User: My target is a pyrophosphorylase from Actinomycetes, possibly a single domain: MMLIVSGLSGPGGVAVGGSMIVTLGVFMSRVLSTEQAKAAIGQVQSIITGGFTDQISALDAQGRVLSDPNVWDGPLAAEFRGSTWPETKAALDKAKEELEQLRGQLQKISQDIFSAGGGA

The starting design is a 91-residue minibinder: NNGNISIEEIIERVNKFLIKFARINIRFVRRVKGIAERGDEAGKKPIKKVMLEIKEIAIELKSMIKNEEAKEEIDKLIIEVDKVIDVIDSS

Modelled complex:
Amino acid sequence: MMLIVSGLSGPGGVAVGGSMIVTLGVFMSRVLSTEQAKAAIGQVQSIITGGFTDQISALDAQGRVLSDPNVWDGPLAAEFRGSTWPETKAALDKAKEELEQLRGQLQKISQDIFSAGGGA
Amino acid sequence: NNGNISIEEIIERVNKFLIKFARINIRFVRRVKGIAERGDEAGKKPIKKVMLEIKEIAIELKSMIKNEEAKEEIDKLIIEVDKVIDVIDSS
């Protein structure tokens, strides 16, 4: 099934800055063309690689900077180094594991779709 | 549960992950707000820099997301970041 709608005019259906994100979460039909499925996979991969990776990297870099006593020291900086940042870092590391799991599952679906091209 | 998973289920898991990720950041920002409220002059500039970077990325992430619940959680994150910036700017 193709999403052929003049202008893609529904609420939240317009693809603007993200350009090709319009299929993400908008159409829950079981009937996606192979090209629509590939596009959805690419859009999800872009979000995982671009948006989440940027946020995690920015936090990790700033947490490491804030943990440097030459940048910020004193009793409150010690609280940050001792609990605030390690707890956040542990959650970010777990998020990295979840991203890799999602990426792997998406790769399996992608391989199945692209392999079925030889038979479907 | 690494069985057969549909693309629809992957999209659902990505949206749930977005919500969880936003909540990790909200928790972090709230704890940093507690530190900022205690008036640490040395932390003001570096903490504000981190808050501004989190806000910029959150805005960009929101523009990529269609799921309303995930967008709501990112909006909450932006609000919490602004609260920290306000604490720093008013002290």

How does it sit on the target?

Model: Two helices form the interface. The first lays Ile10, Phe17, Phe21 and Phe28 along a hydrophobic stretch running from the target's Ile109 past Phe52 to Phe80, with salt bridges alongside. The second covers the target from Gly51 to Trp72. Every structure and binding effect here is a computational judgement, not a measurement.

User: With this design as the template, would a variant with binder mutations Asn2 to Glu and Asp40 to Val be preferred?

Model: Asn2 grazes target Gln105; Asp40 hydrogen-bonds to target Trp72 and touches Leu76. No, neither design is predicted to bind better. Glu2 gains a backbone hydrogen bond with Gln105, while Val40 keeps only packing against Trp72, so the changes may offset each other.

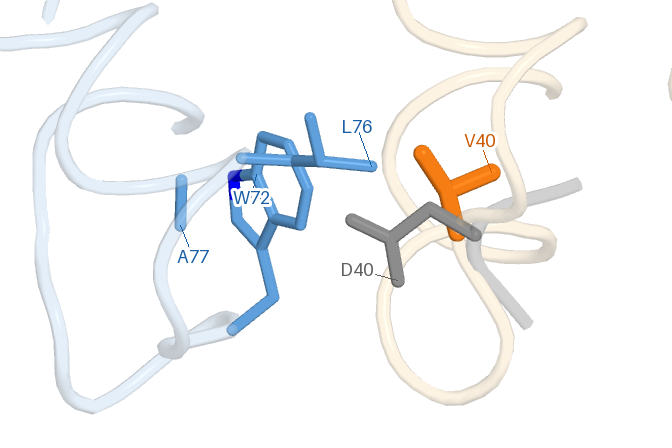
Asp40 to Val near target Trp72, Leu76 and Ala77, with the old side chain gray, the new one orange and target residues blue. These views use one predicted model apiece and draw its polar contacts as dashes; the text counts only contacts that most of the models share.

User: Do Asn25 to His and Lys66 to Leu cost us any binding?

Model: Asn25 skims target Gln55 and Leu59, and Lys66 has no stable partner. No cost; predicted binding holds. The pose shifts, with His25 against target Leu59 and Leu66 against Met2, Leu3 and Ile4. The added contact brings no advantage, so the template stays.

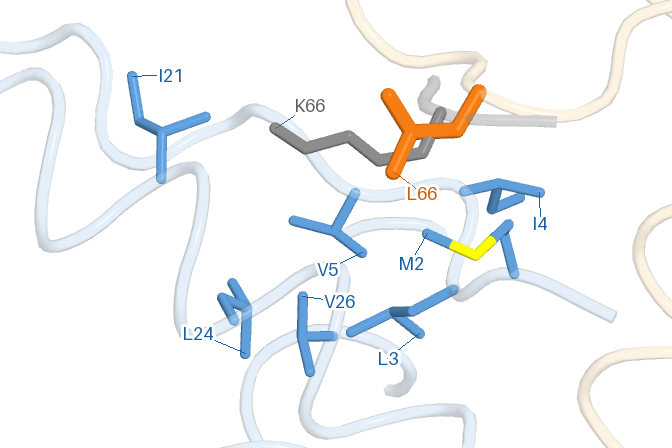
Lys66 to Leu near target Met2, Leu3 and Ile4.

User: Is Ile10 to Leu favourable or unfavourable?

Model: Ile10, in the first helix, rests on target Gln105, Leu106 and Ile109. The prediction is favourable. Leu10 keeps the two hydrophobic partners, and binder Asn4 gains a hydrogen bond to target Asp112. Leucine branches farther from the backbone, which may suit both the helix and this patch. This variant becomes the template.

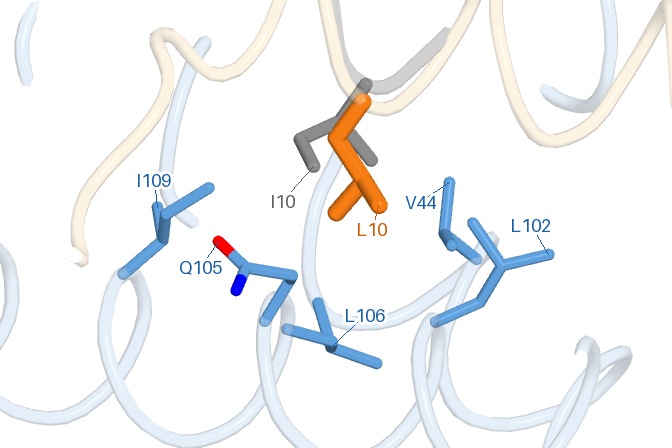
Ile10 to Leu among target Val44, Leu102, Gln105, Leu106 and Ile109.

User: Does Arg13 to Lys with Asn67 to Arg hurt or help?

Model: Arg13 leans on target Leu102, while Asn67 sits in a loop without lasting contact. Neither, by prediction. Lys13 keeps Leu102 and hydrogen-bonds to target Gln105, and Arg67 stays free. Losing the bond to target Asp112 may help cancel that gain.

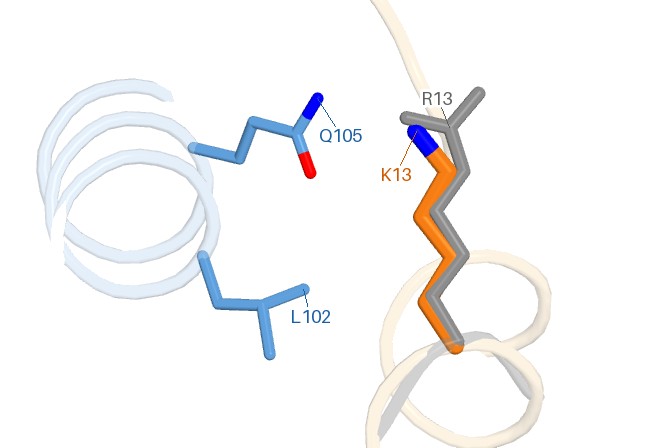
Arg13 to Lys beside target Leu102 and Gln105.

User: Is Ile5 to Leu with Gly43 to Phe worth synthesizing for tighter binding?

Model: Ile5 touches target Gln105, and Gly43, in the second helix, just reaches target Trp72. No, it is predicted to bind worse. Leu5 keeps Gln105 and Phe43 meets Trp72, but binder Pro46 loses target Val71 and Trp72. The new ring may crowd that loop, though this pair cannot isolate the cause.

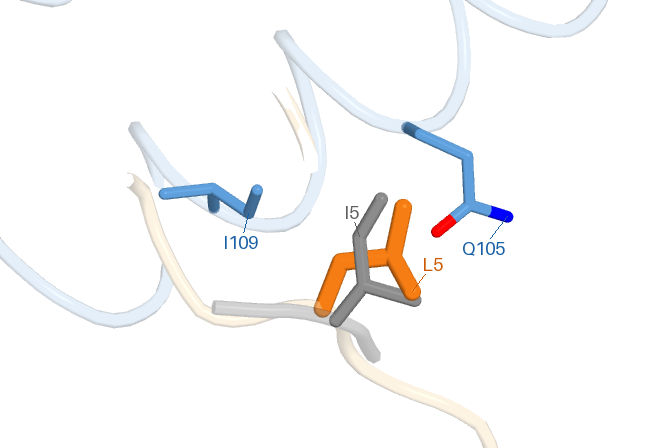
Ile5 to Leu near target Gln105 and Ile109.

User: I'm considering ordering Ser6 to Ala with Leu18 to Ile. Does it bind better or worse than the template?

Model: Ser6 brushes target Ile109, and Leu18 lies against target Phe52. Neither; the computed result is about the same. Ala6 settles on Ile109 and Ile18 retains Phe52, so the hydrophobic fit probably changes little.

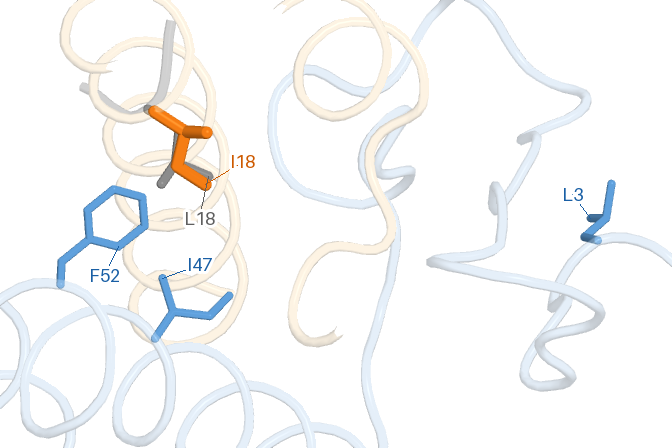
Leu18 to Ile near target Leu3, Ile47 and Phe52.

User: Would Ile59 to Lys be preferred over the template?

Model: Ile59, in the second helix, has no regular target partner. No, the two are predicted to bind alike. Lys59 finds none either, which probably explains why a charge is tolerated.

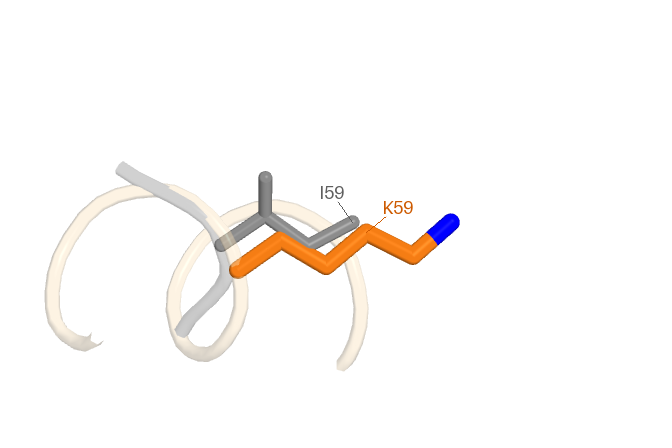
Ile59 to Lys, with no target residue near enough to show.

User: Does Gly43 to Met alone cost us anything?

Model: Gly43 makes only glancing contact with target Trp72. Yes, predicted binding drops. Met43 presses on Trp72, while binder Asp40 loses its hydrogen bond to that residue and its contact with target Leu76. Both large replacements at position 43 accompany lost contacts nearby, suggesting that glycine leaves room for its neighbours to fit.

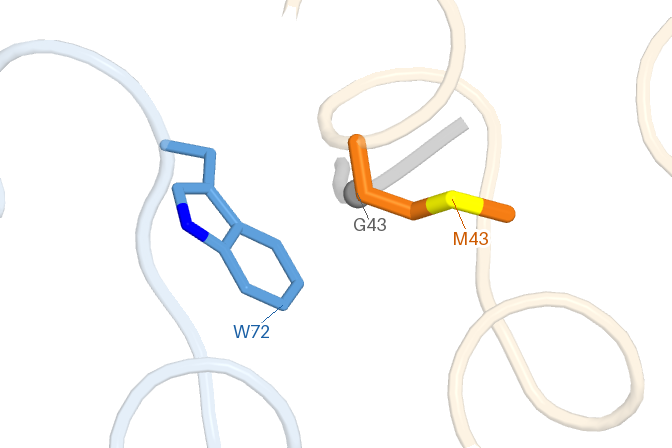
Gly43 to Met beside target Trp72.

User: State whether Phe28 to Asn with Ile47 to Lys is favourable or unfavourable.

Model: Phe28 nestles among target Phe80, Thr84, Trp85 and Thr88; binder Ile47 touches target Trp72. It is strongly unfavourable in the prediction. Of those partners, Asn28 keeps only Thr88, with a hydrogen bond, and Lys47 still meets Trp72. Removing a ring from an aromatic pocket and adding charge at a hydrophobic contact could both contribute.

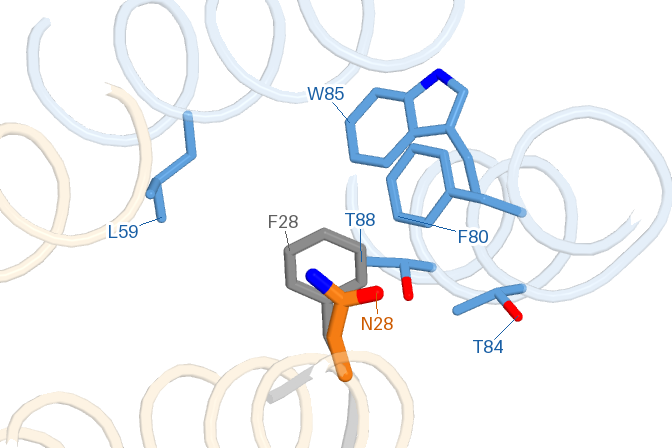
Phe28 to Asn among target Phe80, Thr84, Trp85 and Thr88.

User: Say whether Ile5 to His with Glu60 to Arg hurts or helps.

Model: Ile5 rests on target Gln105, and Glu60 grazes target Gln55. Neither; modelled binding is similar. The pose shifts and neither new residue holds a contact, suggesting that both positions are peripheral.

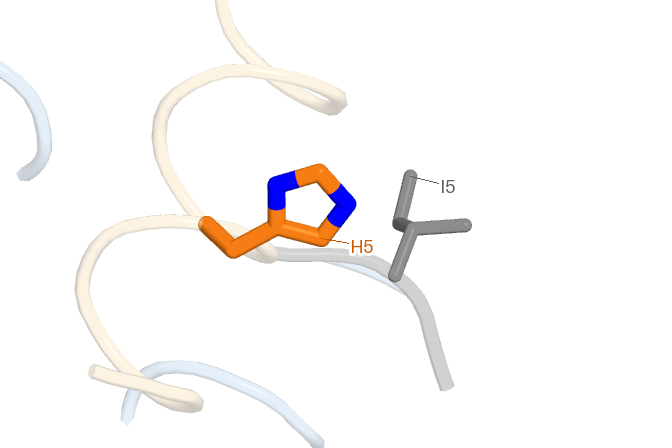
Ile5 to His, with the old binder overlaid on the new pose and no target residue near enough to show.

User: Is Phe28 to Tyr with Ile54 to Leu worth making for tighter binding?

Model: Phe28 occupies the pocket by target Phe80 and Trp85, and Ile54 contacts target Leu59. Probably not; predicted binding looks unchanged. Tyr28 keeps the same pocket partners and Leu54 keeps Leu59, consistent with the pocket accepting either aromatic ring.

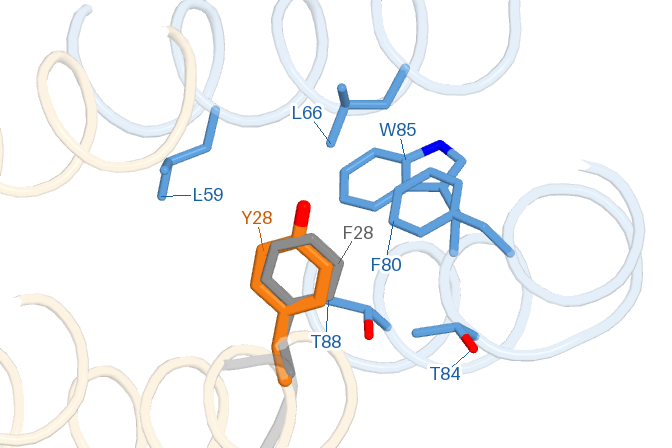
Phe28 to Tyr among target Phe80, Thr84, Trp85 and Thr88.

User: Would Gly3 to Asn with Lys66 to Ser bind better or worse?

Model: Gly3 skims target Gln105, while Lys66 has no settled partner. Neither; it is expected to bind about equally. Neither Asn3 nor Ser66 engages the target consistently, so little seems at stake there.

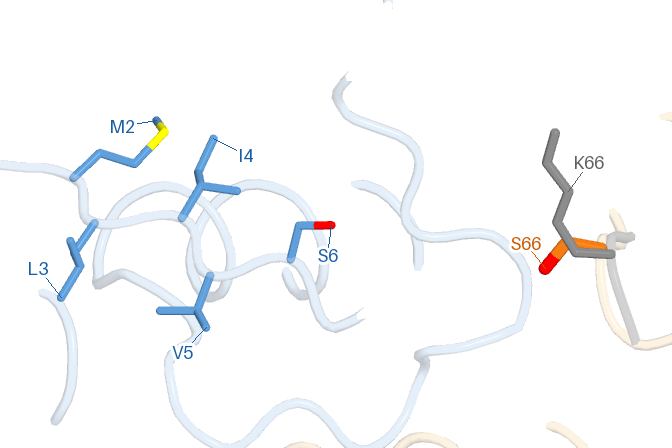
Lys66 to Ser near target Met2 through Ser6.

User: Would Ile5 to Leu with Val50 to Met be preferred?

Model: Ile5 meets target Gln105, and Val50 meets target Gln62 and Leu66. No, neither design has a predicted edge. Those contacts persist and Met50 also reaches target Trp85, perhaps offset by losses elsewhere. Leu5 being tolerated here points further toward Phe43 as the earlier problem.

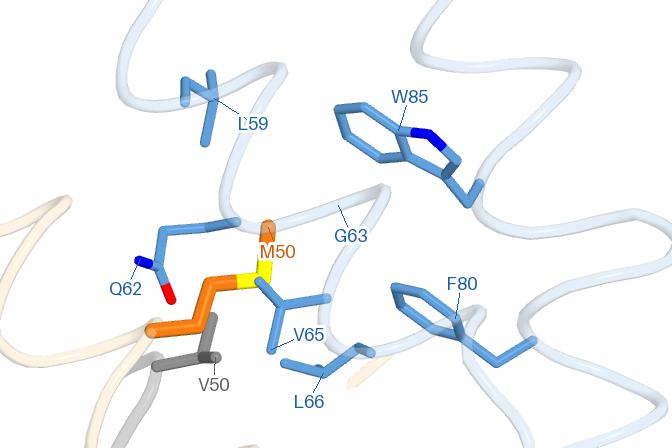
Val50 to Met near target Gln62, Leu66 and Trp85.

User: Do Ile5 to Tyr and Ile57 to Asp cost us any binding?

Model: Ile5 touches target Gln105; Ile57, in the second helix, lies on target Gln55 and Ala58. No, predicted binding improves. Tyr5 has no stable contact, while Asp57 makes a backbone hydrogen bond with Gln55 and also bonds to target Gln62. Binder Leu10 and Arg13 pick up Gln105. A polar residue may suit the glutamines near position 57, but neither mutation can take sole credit. Both enter the template.

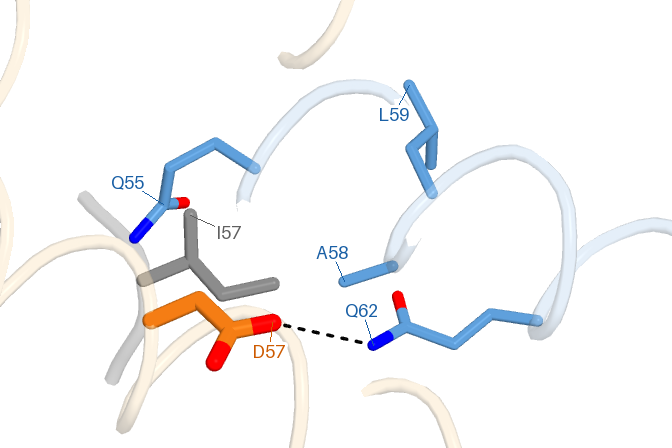
Ile57 to Asp near target Gln55, Ala58, Leu59 and Gln62.

User: Is Asn4 to Leu with Ile35 to Phe favourable or unfavourable?

Model: Asn4 now lacks a steady partner, and Ile35 sits against target Trp72, Leu76 and Phe80. Neither; the prediction looks neutral. Leu4 stays free. Phe35 adds target Glu79 and Thr84, but binder Phe28, Arg31 and Val32 give up contacts, so the ring may simply displace its neighbours.

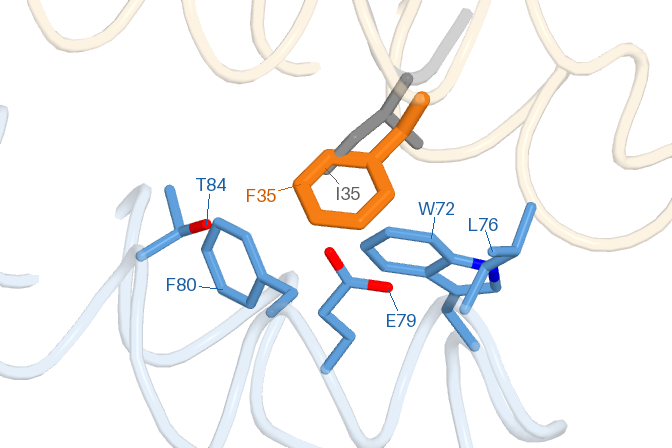
Ile35 to Phe among target Trp72, Leu76, Glu79, Phe80 and Thr84.

User: Does Tyr5 to Ile with Ile54 to Leu hurt or help?

Model: Tyr5 is unengaged, and Ile54 now only brushes target Leu59 and Gln62. Neither, as modelled. Ile5 regains target Gln105, and Leu54 grazes Gln62. Tyrosine thus looks dispensable, hinting that Asp57 matters more to the preceding gain.

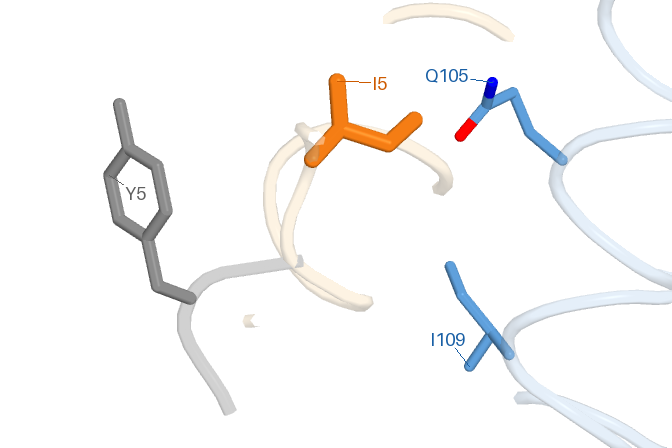
Tyr5 to Ile near target Gln105 and Ile109, with the old binder overlaid on the new pose.

User: Is Ile7 to Val with Ala42 to Glu worth synthesizing?

Model: Ile7 contacts target Ala40 and Ile109; Ala42 skims target Trp72 and Asp73. Probably not; expected binding is unchanged. Val7 switches to target Leu32 and Ile41, and Glu42 lies against Trp72 and Asp73, hydrogen-bonding to the latter's backbone. Binder Asp57 loses its bond to target Gln62, possibly evening things out.

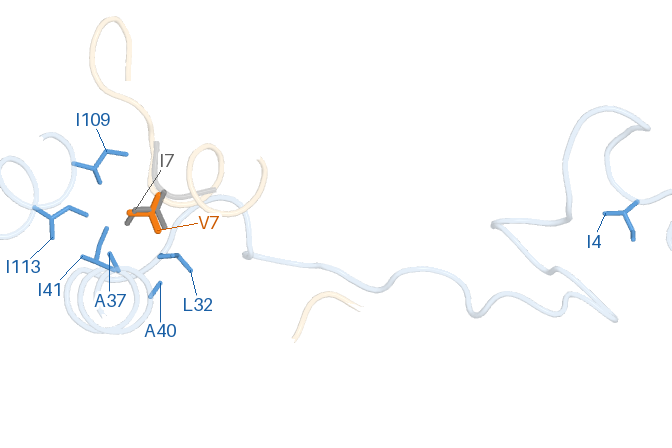
Ile7 to Val near target Leu32, Ala40, Ile41 and Ile109.

User: If I order Arg27 to Lys with Glu53 to Asn, should I expect better or worse binding?

Model: Arg27 forms a salt bridge with target Glu87, and Glu53 just reaches target Gln62. Neither; the prediction is about level. Lys27 loses the bridge, and Asn53 hydrogen-bonds to Gln62 in place of binder Asp57. These polar contacts appear exchangeable.

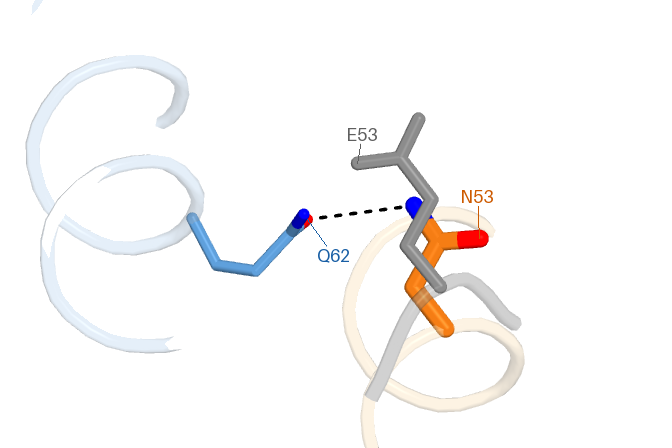
Glu53 to Asn beside target Gln62.

User: Would Leu18 to Thr with Asn25 to Arg be preferred over the template?

Model: Leu18 rests on target Phe52, and Asn25 lightly touches target Leu59. Yes, it is predicted to bind better. Thr18 keeps Phe52, while Arg25 lies along Leu59 and hydrogen-bonds to target Gln55. Binder Val14 and Ile65 also gain target Ile47. Arginine's long stem and polar tip may suit this mixed surface, though the smaller threonine could also help the helices settle. Both mutations are kept.

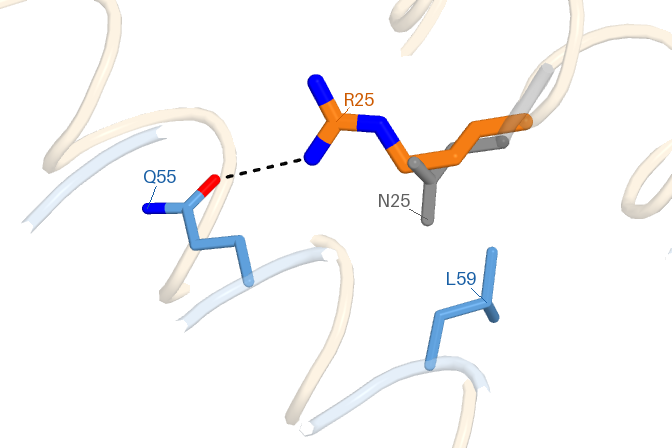
Asn25 to Arg beside target Gln55 and Leu59.

User: Which design is best overall, and what does this target want?

Model: The best combines Ile5 to Tyr, Ile10 to Leu, Leu18 to Thr, Asn25 to Arg and Ile57 to Asp. It is predicted to bind far better than the start, with a confidently modelled interface.

Its sequence is: NNGNYSIEELIERVNKFTIKFARIRIRFVRRVKGIAERGDEAGKKPIKKVMLEIKEDAIELKSMIKNEEAKEEIDKLIIEVDKVIDVIDSS

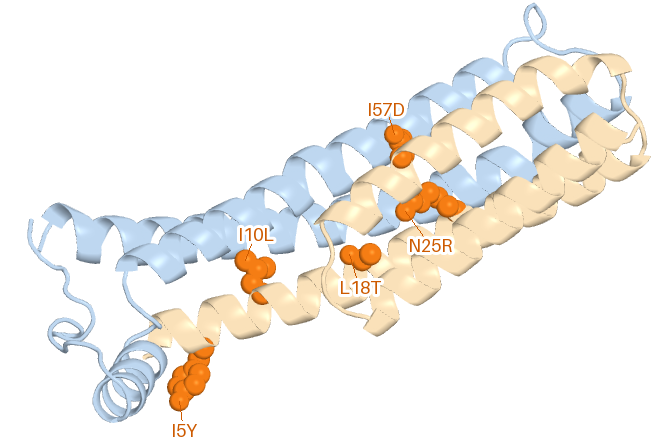
The final complex, with the target pale blue, the binder pale orange and side chains that differ from the start as orange spheres.

The predictions favour a hydrophobic stripe along the binder's first helix: leucine at position 10 against target Leu106 and Ile109, and an aromatic ring, Phe or Tyr, at 28 against target Phe80 and Trp85. Binder Phe17 and Phe21 fill the middle, although no variant tests them.

Beside that stripe, they favour polar side chains, with binder Arg25 and Asp57 meeting target Gln55, though each arrives with a second mutation. Binder Lys20, Arg31 and Arg38 pair with target Glu98, Glu87 and Glu79 along the edge.

They favour keeping binder Gly43 beside target Trp72, avoiding bulk there, and avoiding the combination of a small polar residue at binder position 28 with a charge at 47. Changes at the binder's first few residues or at positions 59, 66 and 67 show no clear benefit of their own, and extra contacts often leave predicted binding unchanged when others are lost.